Side-chain replacements in a nanobody directed at NapD

A leucine on a beta strand, with a glutamate two residues along and another on a nearby strand, marks the site considered here on the chaperone NapD from Cereibacter. The binder is a 121-residue nanobody. All structures and outcomes are computed predictions, with no binding measurements behind them.

Target sequence: MREPEAHISSAILRVRPGEEAAVVRRVMAVPGCEVAAAGEGRLVVLIETESRGATGAALTELTLLEGVHSACMVYEQVEALKTLGEKA

Starting nanobody: QVQLVESGGGLVQAGGSLRLSCAASGFSLKYALTHWYRQAPGKEREWVAAITPIKGITHYADSVKGRFTISRDNAKNTVYLQMNSLKPEDTAVYYCNVNAIDRGGLGQNYWGQGTQVTVSS

In silico complex, binder last:
């Protein structure tokens, strides 16, 4: 049986100057993504998914958004949901 | 500056209830993975519960499942642990632990000071 997981990651998006607010709205429409910070042509995007594949799909979707120059994952933490119940 | 402050601990009779709070300042818990841990005298620290940032998915140790509920109030920037049907074996110092995203997108780990829970028979 495959163990359920929570994949929590962040990405830095480089965006066209002056388009930050529009790109924030576009990111917020991507399932499992939220903008944690924005400014100076950059967005910090938090990504929560259930698998590595879903995280990769989210990054690809972010890269393809209008106004996005690049998307680079800079942090990832995977929580195995079953093992959270084990003693430390 | 980042701070986590636990509160709500105290002395309670077995079968009673307490609500612990973990209030954060300097960052938003909406973007943080939050855990509760506990440590009884002479024992190793034990994970109790977690809540995920965006989806708010909750998970519990088997020893507390059905009795404890973790929740988050984003408006108050506070995570709670509602503890019902308390038993003497729940006696411990309870700590919150937070993994928060900094301005560069990197995870930072923070611990609170702990709050004492004592359950008498």
């Amino acid at each position: 049986m495959r163990e359920p997981e929570a994949h929590i990651s962040s990405a830095i998006l480089r965006v066209r100057p002056g388009e930050e607010a529009a790109v924030v709205r576009r990111v917020m429409a991507v399932p499992g993504c939220e903008v944690a910070a924005a400014g100076e042509g950059r967005l910090v995007v938090l990504i929560e998914t259930e698998s590595r594949g879903a995280t990769g799909a989210a990054l690809t979707e972010l890269t393809l958004l209008e106004g996005v120059h690049s998307a680079c994952m800079v942090y990832e933490q995977v929580e195995a949901l079953k093992t959270l119940g084990e003693k430390a | 500056q980042v701070q986590l402050v636990e509160s709500g601990g105290g002395l309670v009779q077995a079968g009673g209830s307490l609500r612990l709070s973990c209030a954060a300042s300097g960052f938003s818990l909406k973007y943080a993975l939050t855990h509760w841990y506990r440590q009884a005298p002479g024992k190793e620290r034990e994970w109790v519960a977690a809540i995920t940032p965006i989806k708010g998915i909750t998970h519990y140790a088997d020893s507390v499942k059905g009795r404890f509920t973790i929740s988050r109030d984003n408006a108050k920037n506070t995570v709670y642990l509602q503890m019902n049907s308390l038993k003497p074996e729940d006696t411990a110092v309870y700590y919150c632990n937070v993994n928060a995203i900094d301005r560069g997108g990197l995870g930072q780990n923070y611990w609170g000071q702990g709050t004492q829970v004592t359950v008498s028979s």

Numbering is sequential along each chain and follows no antibody scheme. Residues belong to the binder unless assigned to the target. In the starting model, target Leu46 meets all three binding loops, through Tyr31 in CDR1, Pro53 and Ile54 in CDR2, and Ile101 in CDR3. Lys30 forms a salt bridge with target Glu34, and CDR2 hydrogen-bonds to target Glu48. Each variant is made from the running best, initially this design, and compared with it.

Tyr31→Leu + Lys55→Gly is predicted to be harmless but brings no gain, and it is not kept. Leu31 gives up a hydrogen bond to the backbone of target Val35 and adds packing against target Glu34. In CDR2, Gly55 loses the salt bridge to target Glu50 but retains the backbone bond to target Glu48. A new hydrogen bond from Asn99 to target Tyr75 may help offset these losses.

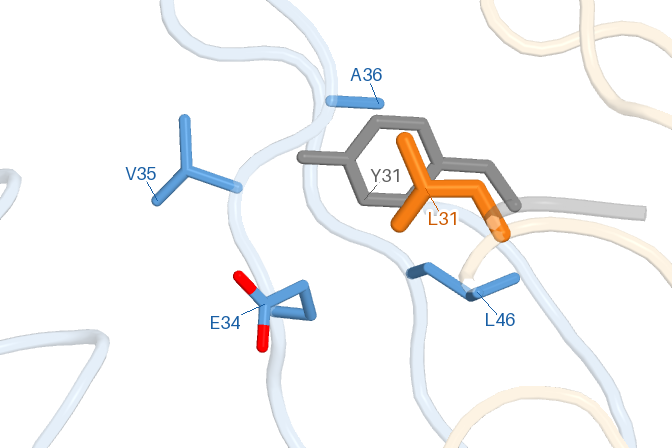
Tyr31→Leu, with the old side chain in gray, the new one in orange, and target Glu34, Val35, Ala36 and Leu46 in blue. In every panel, a dashed line is a polar contact in that particular model; the description keeps to bonds found in a majority of the models.

Ile54→Thr + Leu106→Met is inferior by the score. Ile54 spans two stretches of the target, Gly32 to Glu34 and Leu46 to Glu48, whereas the smaller, polar threonine holds only the last of these residues. Position 106 in CDR3 grazes the target with either side chain, so lost packing at 54 is the likelier cause.

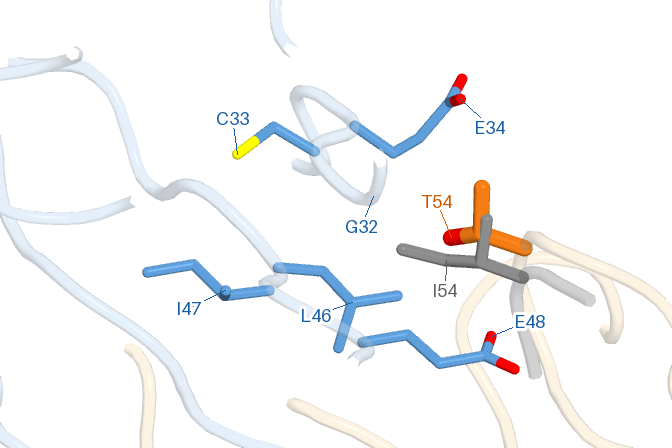
Ile54→Thr beside target Gly32 to Glu34 and Leu46 to Glu48.

The pair Ile54→His + His59→Ile is predicted to be harmful. His54 gains a hydrogen bond to target Glu34, and Ile59 in CDR2 adds target Leu84 to its contact with target Leu81. However, positions 31, 54 and 101 all lose their hold on target Leu46, suggesting that the gains do not repay the lost nonpolar packing.

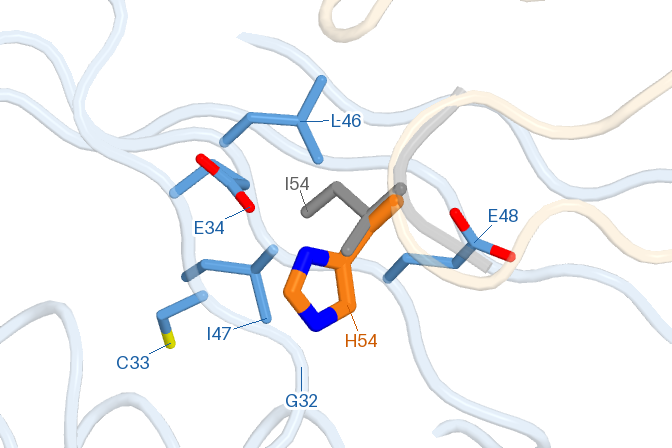
Ile54→His with target Gly32, Glu34, Leu46 and Glu48.

With Tyr31→Asn + Ile54→Tyr, the design is inferior by the score. The short Asn31 reaches only target Ala36, and Tyr54, despite its size, misses target Leu46 and Ile47. Both replacements withdraw from the target leucine, and either could be responsible.

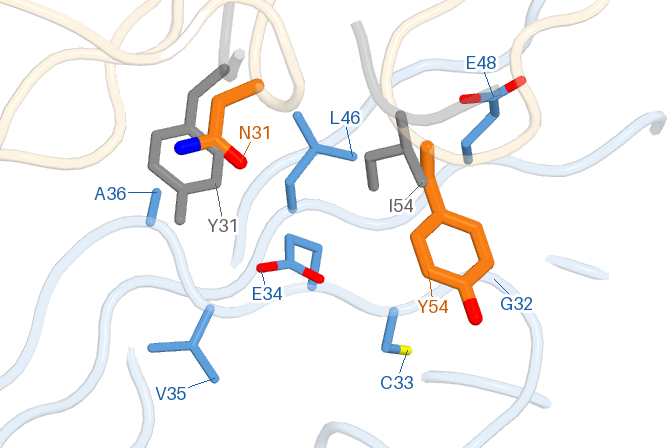
Tyr31→Asn and Ile54→Tyr near target Glu34, Ala36, Leu46 and Glu48.

Tyr31→Ile + Lys55→Phe + Asn99→Asp is superior by the score and becomes the running best. Ile31 lies against target Glu34, Ala36 and Leu46 without the tyrosine's hydrogen bond. Phe55 trades the salt bridge for contact with target Gly32, whose lack of a side chain may leave room for a flat ring. In CDR3, Asp99 hydrogen-bonds to target Gln77, which the asparagine only brushed. The three contributions cannot be separated here.

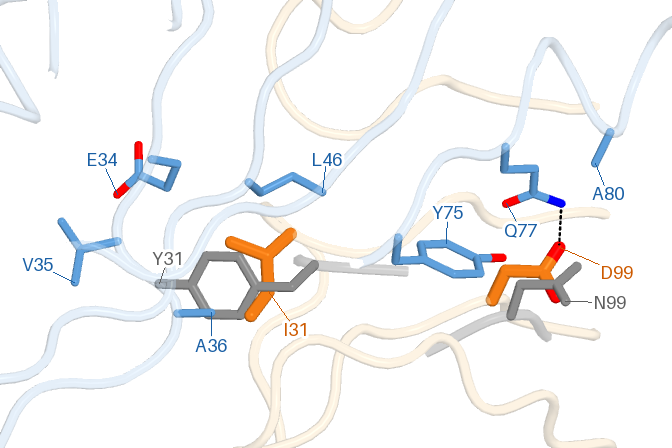
Tyr31→Ile and Asn99→Asp with target Glu34, Ala36, Leu46, Tyr75 and Gln77.

Ile31→Leu + Asp99→Asn is predicted to be helpful, and both replacements are carried forward. Leu31 keeps the isoleucine's partners. The restored Asn99, whose amide can both donate and accept hydrogen bonds, now bonds to target Tyr75 and Gln77 and rests against the latter. This design differs from the first variant only in having phenylalanine rather than glycine at 55, which points to a real contribution from the ring in these models.

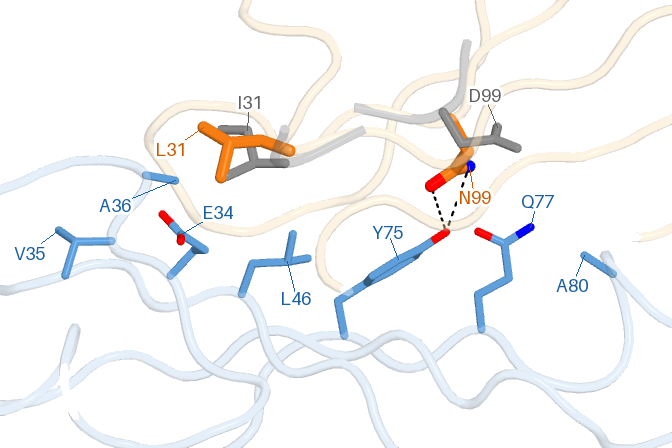
Ile31→Leu and Asp99→Asn with target Glu34, Ala36, Leu46, Tyr75 and Gln77.

By the score, His59→Tyr + Ile101→Pro is level with the running best, which stands. Position 59 moves from target Leu81 to target Ala6. Pro101 keeps target Leu46 but releases target Ser10 and Tyr75, while Leu106 settles against target Val74, perhaps in compensation.

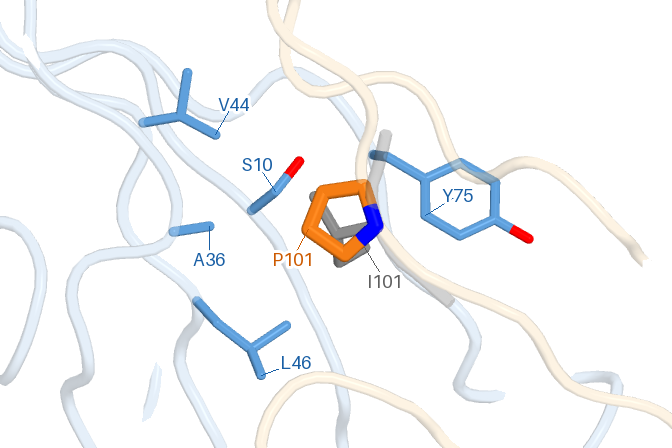
Ile101→Pro among target Ser10, Ala36, Val44, Leu46 and Tyr75.

Ile54→Ala + Ile101→Gln is predicted to be very harmful. The variant cannot be placed reliably on the target, so its contacts are unknown. Both isoleucines previously covered target Leu46, and shortening one while making the other polar plausibly removes much of the nonpolar core.

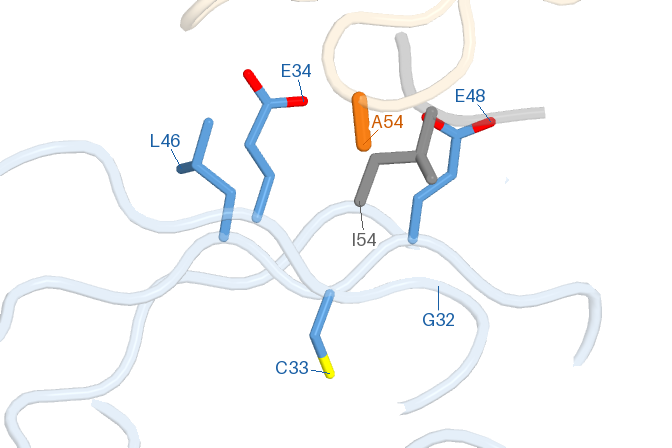
Ile54→Ala with target Gly32, Cys33, Glu34, Leu46 and Glu48.

The combination Ile54→Val + Phe55→Tyr + Gly105→Asp is far inferior by the score. Valine, one carbon smaller, loses target Cys33 and Glu34, although Tyr55 adds a hydrogen bond to the backbone of target Gly32. In CDR3, Asp105 forfeits the glycine's backbone bond to target Ser10 and finds no stable partner. The loop may need the conformational freedom of glycine there.

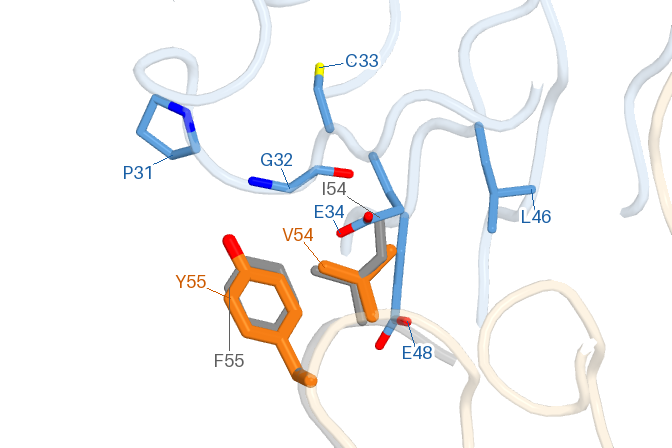
Ile54→Val and Phe55→Tyr beside target Pro31 to Glu34, Leu46 and Glu48.

For Leu33→Glu + Gly105→Ser, the predicted harm is large. Leu33 in CDR1 is only marginally engaged in the running best, whereas Glu33 meets target Ile8 and hydrogen-bonds to target Gln77. Ser105 keeps the backbone bond and adds target Val44, though Ile101 slips off target Ser10. These contacts hardly explain the drop; a charge beside a nonpolar residue or strain in CDR3 might.

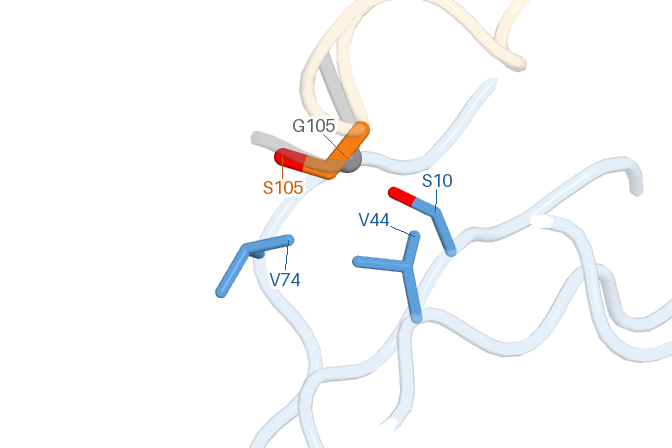
Gly105→Ser with target Ser10, Val44 and Val74.

Leu31→Val + Ile101→Thr proves inferior by the score. Val31 retains all of the leucine's partners, and Lys30 gains packing against target Glu34. Thr101, however, exchanges target Ser10, Leu46 and Tyr75 for target Ala36 alone, which makes it the more probable source of the loss.

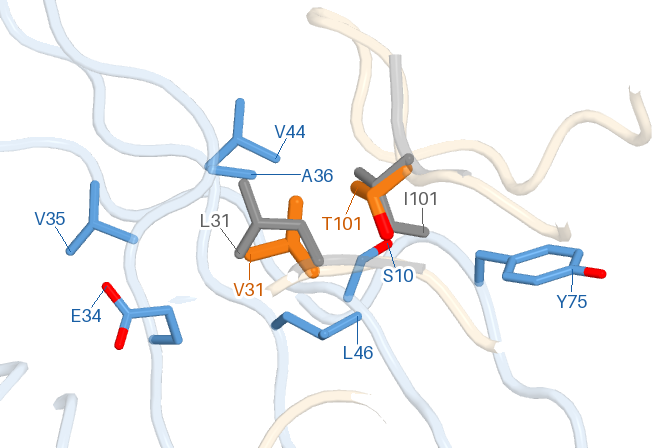
Leu31→Val and Ile101→Thr with target Ser10, Glu34, Ala36, Leu46 and Tyr75.

Pro53→Ser + Gly107→Phe is predicted to be harmful. Ser53 hydrogen-bonds to target Glu48 but abandons the proline's packing against target Ile8 and Leu46. In CDR3, where glycine made almost no contact, Phe107 spreads over target Ile8 to Ser10, Leu46, Tyr75 and Gln77, and Ile101 shifts from target Tyr75 toward target Ala36 and Val44. The broader contact apparently fails to make up for losing the proline or rearranging CDR3.

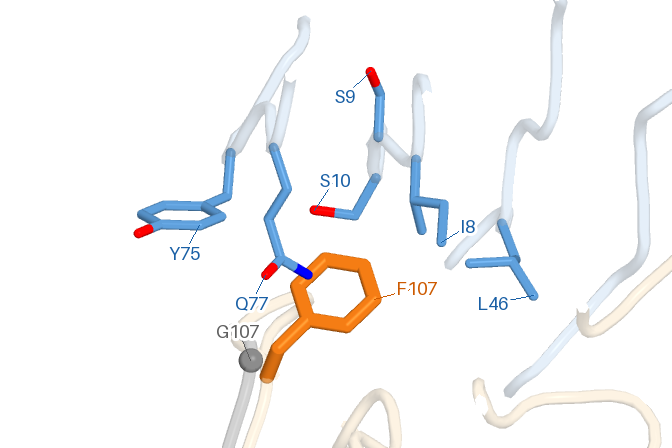
Gly107→Phe with target Ile8, Ser9, Ser10, Leu46, Tyr75 and Gln77.

A variant carrying Leu33→Arg + Gly104→Ala + Gly105→Thr is greatly inferior by the score. No dependable arrangement of the complex emerges, so contacts cannot account for the result. Possible causes are a long, charged side chain in CDR1 and the stiffening of two CDR3 glycine positions, one of which bonded to target Ser10.

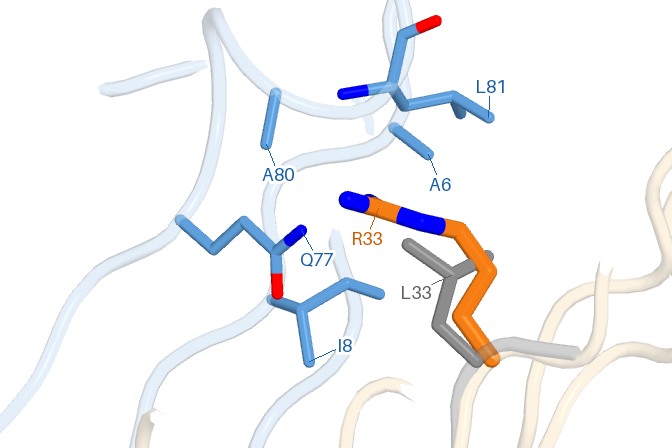
Leu33→Arg, laid onto the earlier design's pose, with target Ala6, Ile8, Gln77, Ala80 and Leu81.

Phe55→Gly + Ile57→Thr + Arg103→Glu is predicted to be strongly harmful. Gly55 keeps its backbone bond but loses the ring's packing against target Gly32 and Glu48, in line with the earlier comparison at this position. Ile57 in CDR2 and Arg103 in CDR3 had little contact to lose, though the charge reversal could be unfavorable near an acidic target.

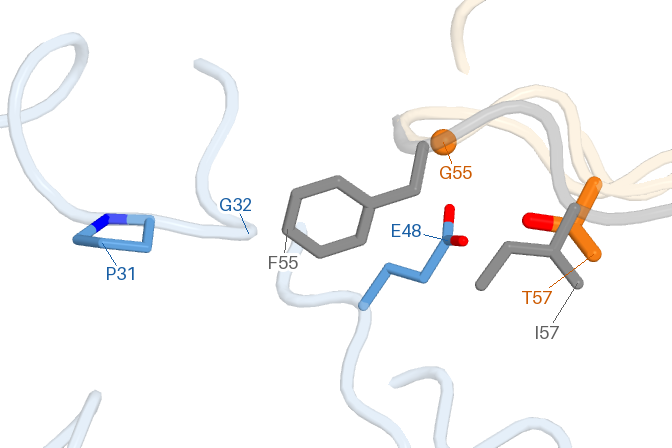
Phe55→Gly and Ile57→Thr near target Pro31, Gly32 and Glu48.

By the score, Phe55→Lys + Ile101→His is far inferior. Lys55 recovers the salt bridge to target Glu50 but leaves target Gly32. His101 still meets target Leu46 and Tyr75 but loses target Ser10. The ion pair seems a poor exchange for the phenyl ring, and a polar imidazole may suit the leucine surface badly.

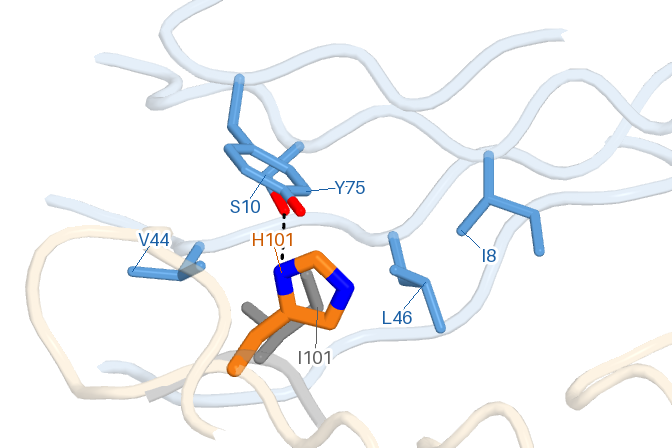
Ile101→His among target Ile8, Ser10, Val44, Leu46 and Tyr75.

Ile101→Pro + Gly107→Lys is predicted to be helpful and gives the new running best. As before, Pro101 keeps only target Leu46 while Leu106 gains target Val74. Lys107 now lies against target Tyr75, which the glycine scarcely reached. Since proline brought no net gain alongside Tyr59, the lysine may help by covering the aromatic ring that position 101 vacates.

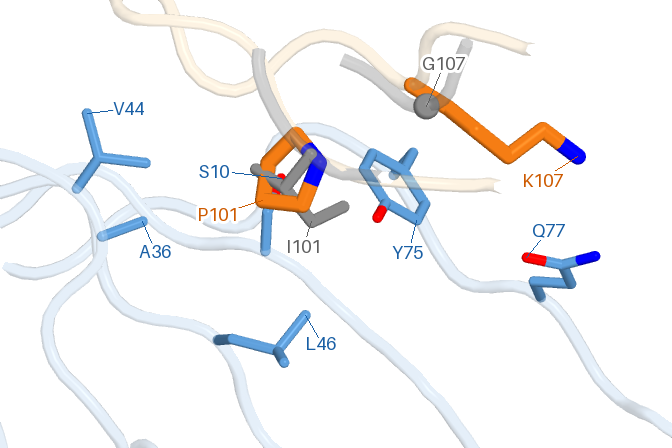
Ile101→Pro and Gly107→Lys with target Ser10, Val44, Leu46, Tyr75 and Gln77.

The pair His59→Tyr + Asp102→Val is inferior by a wide margin in the score. Tyr59 keeps target Leu81 and adds target Leu84, position 102 in CDR3 loses a faint contact with target Val44, and Asn99 loses its hydrogen bond to target Gln77. Tyr59 appeared earlier in a harmless variant, so suspicion falls on removing Asp102, which may support the loop's shape.

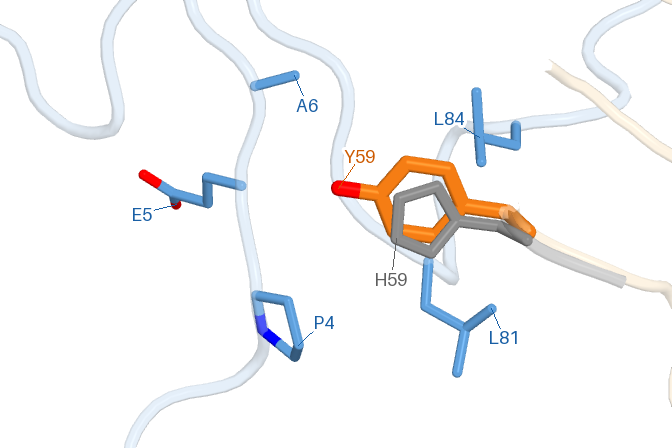
His59→Tyr with target Pro4, Glu5, Ala6, Leu81 and Leu84.

With His59→Thr + Ala100→Tyr, the design is superior by the score, and both replacements are kept. Their own contacts do not explain this: position 59 still rests on target Leu81, and position 100 in CDR3 still only skims target Tyr75. The benefit may be indirect, as Asn99 gains packing against target Gln77 and Pro101 against target Ser10, while Leu106 leaves target Val74.

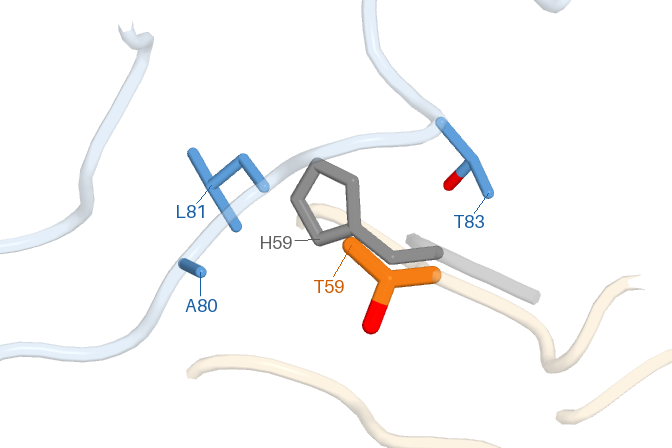
His59→Thr beside target Ala80, Leu81 and Thr83.

Leu33→Tyr + Thr52→Ser + Pro101→Leu is predicted to be severely harmful. Ser52 in CDR2 preserves the hydrogen bond to target Glu48, and Leu101 has the proline's partners. Leu33 by now lies against target Ile8, Gln77 and Glu79, and tyrosine loses the glutamine. Asn99 also stops packing there, and His35 loses a hydrogen bond to target Glu79, although Lys107 gains one to target Gln77. The larger ring may disturb this edge, or CDR3 may miss the rigidity of proline.

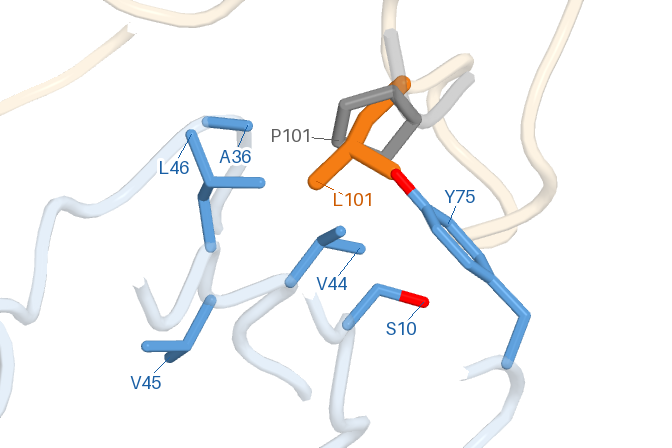
Pro101→Leu with target Ser10, Ala36, Val44, Leu46 and Tyr75.

The best design overall is the starting nanobody with Tyr31→Leu + Lys55→Phe + His59→Thr + Ala100→Tyr + Ile101→Pro + Gly107→Lys. It is far superior to the start by the score, and its interface is predicted with confidence.

Final nanobody: QVQLVESGGGLVQAGGSLRLSCAASGFSLKLALTHWYRQAPGKEREWVAAITPIFGITTYADSVKGRFTISRDNAKNTVYLQMNSLKPEDTAVYYCNVNYPDRGGLKQNYWGQGTQVTVSS

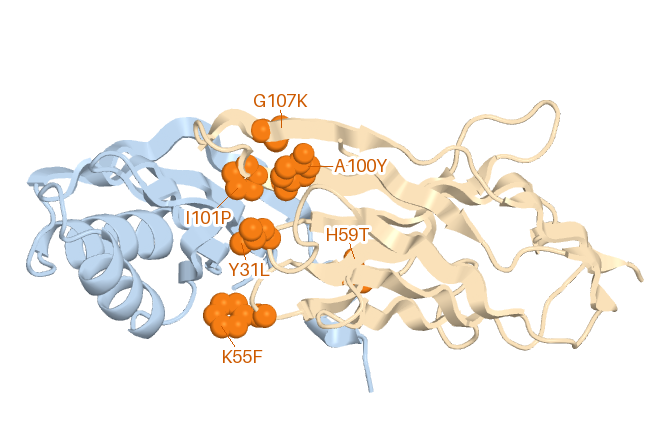
The whole final complex, with the target in pale blue, the binder in pale orange, and side chains that differ from the start as orange spheres.

Because replacements always came in groups, most preferences at single positions are inferences. The predictions favor a close-fitting aliphatic cover over target Leu46, made of Leu31, Pro53, Ile54 and proline or isoleucine at 101. Beside it they favor Phe55 against target Gly32 and Glu48, with hydrogen bonds to that glutamate from Thr52 and the backbone at 54 and 55. At the edges, the preferred model pairs Lys30 with target Glu34, Lys107 with target Tyr75, Thr59 with target Leu81, and Leu33, His35 and the neutral amide of Asn99 with the target strand bearing Gln77 and Glu79. Gly105 supplies a backbone bond to target Ser10.

The predictions disfavor every variant that replaces Ile54 or Gly105, puts a polar side chain or leucine at 101, or puts a charged or aromatic one at 33, and they suggest keeping Asp102. Extra hydrogen bonds or broader contact are not favored when they come at the expense of the packing of CDR2 against target Leu46.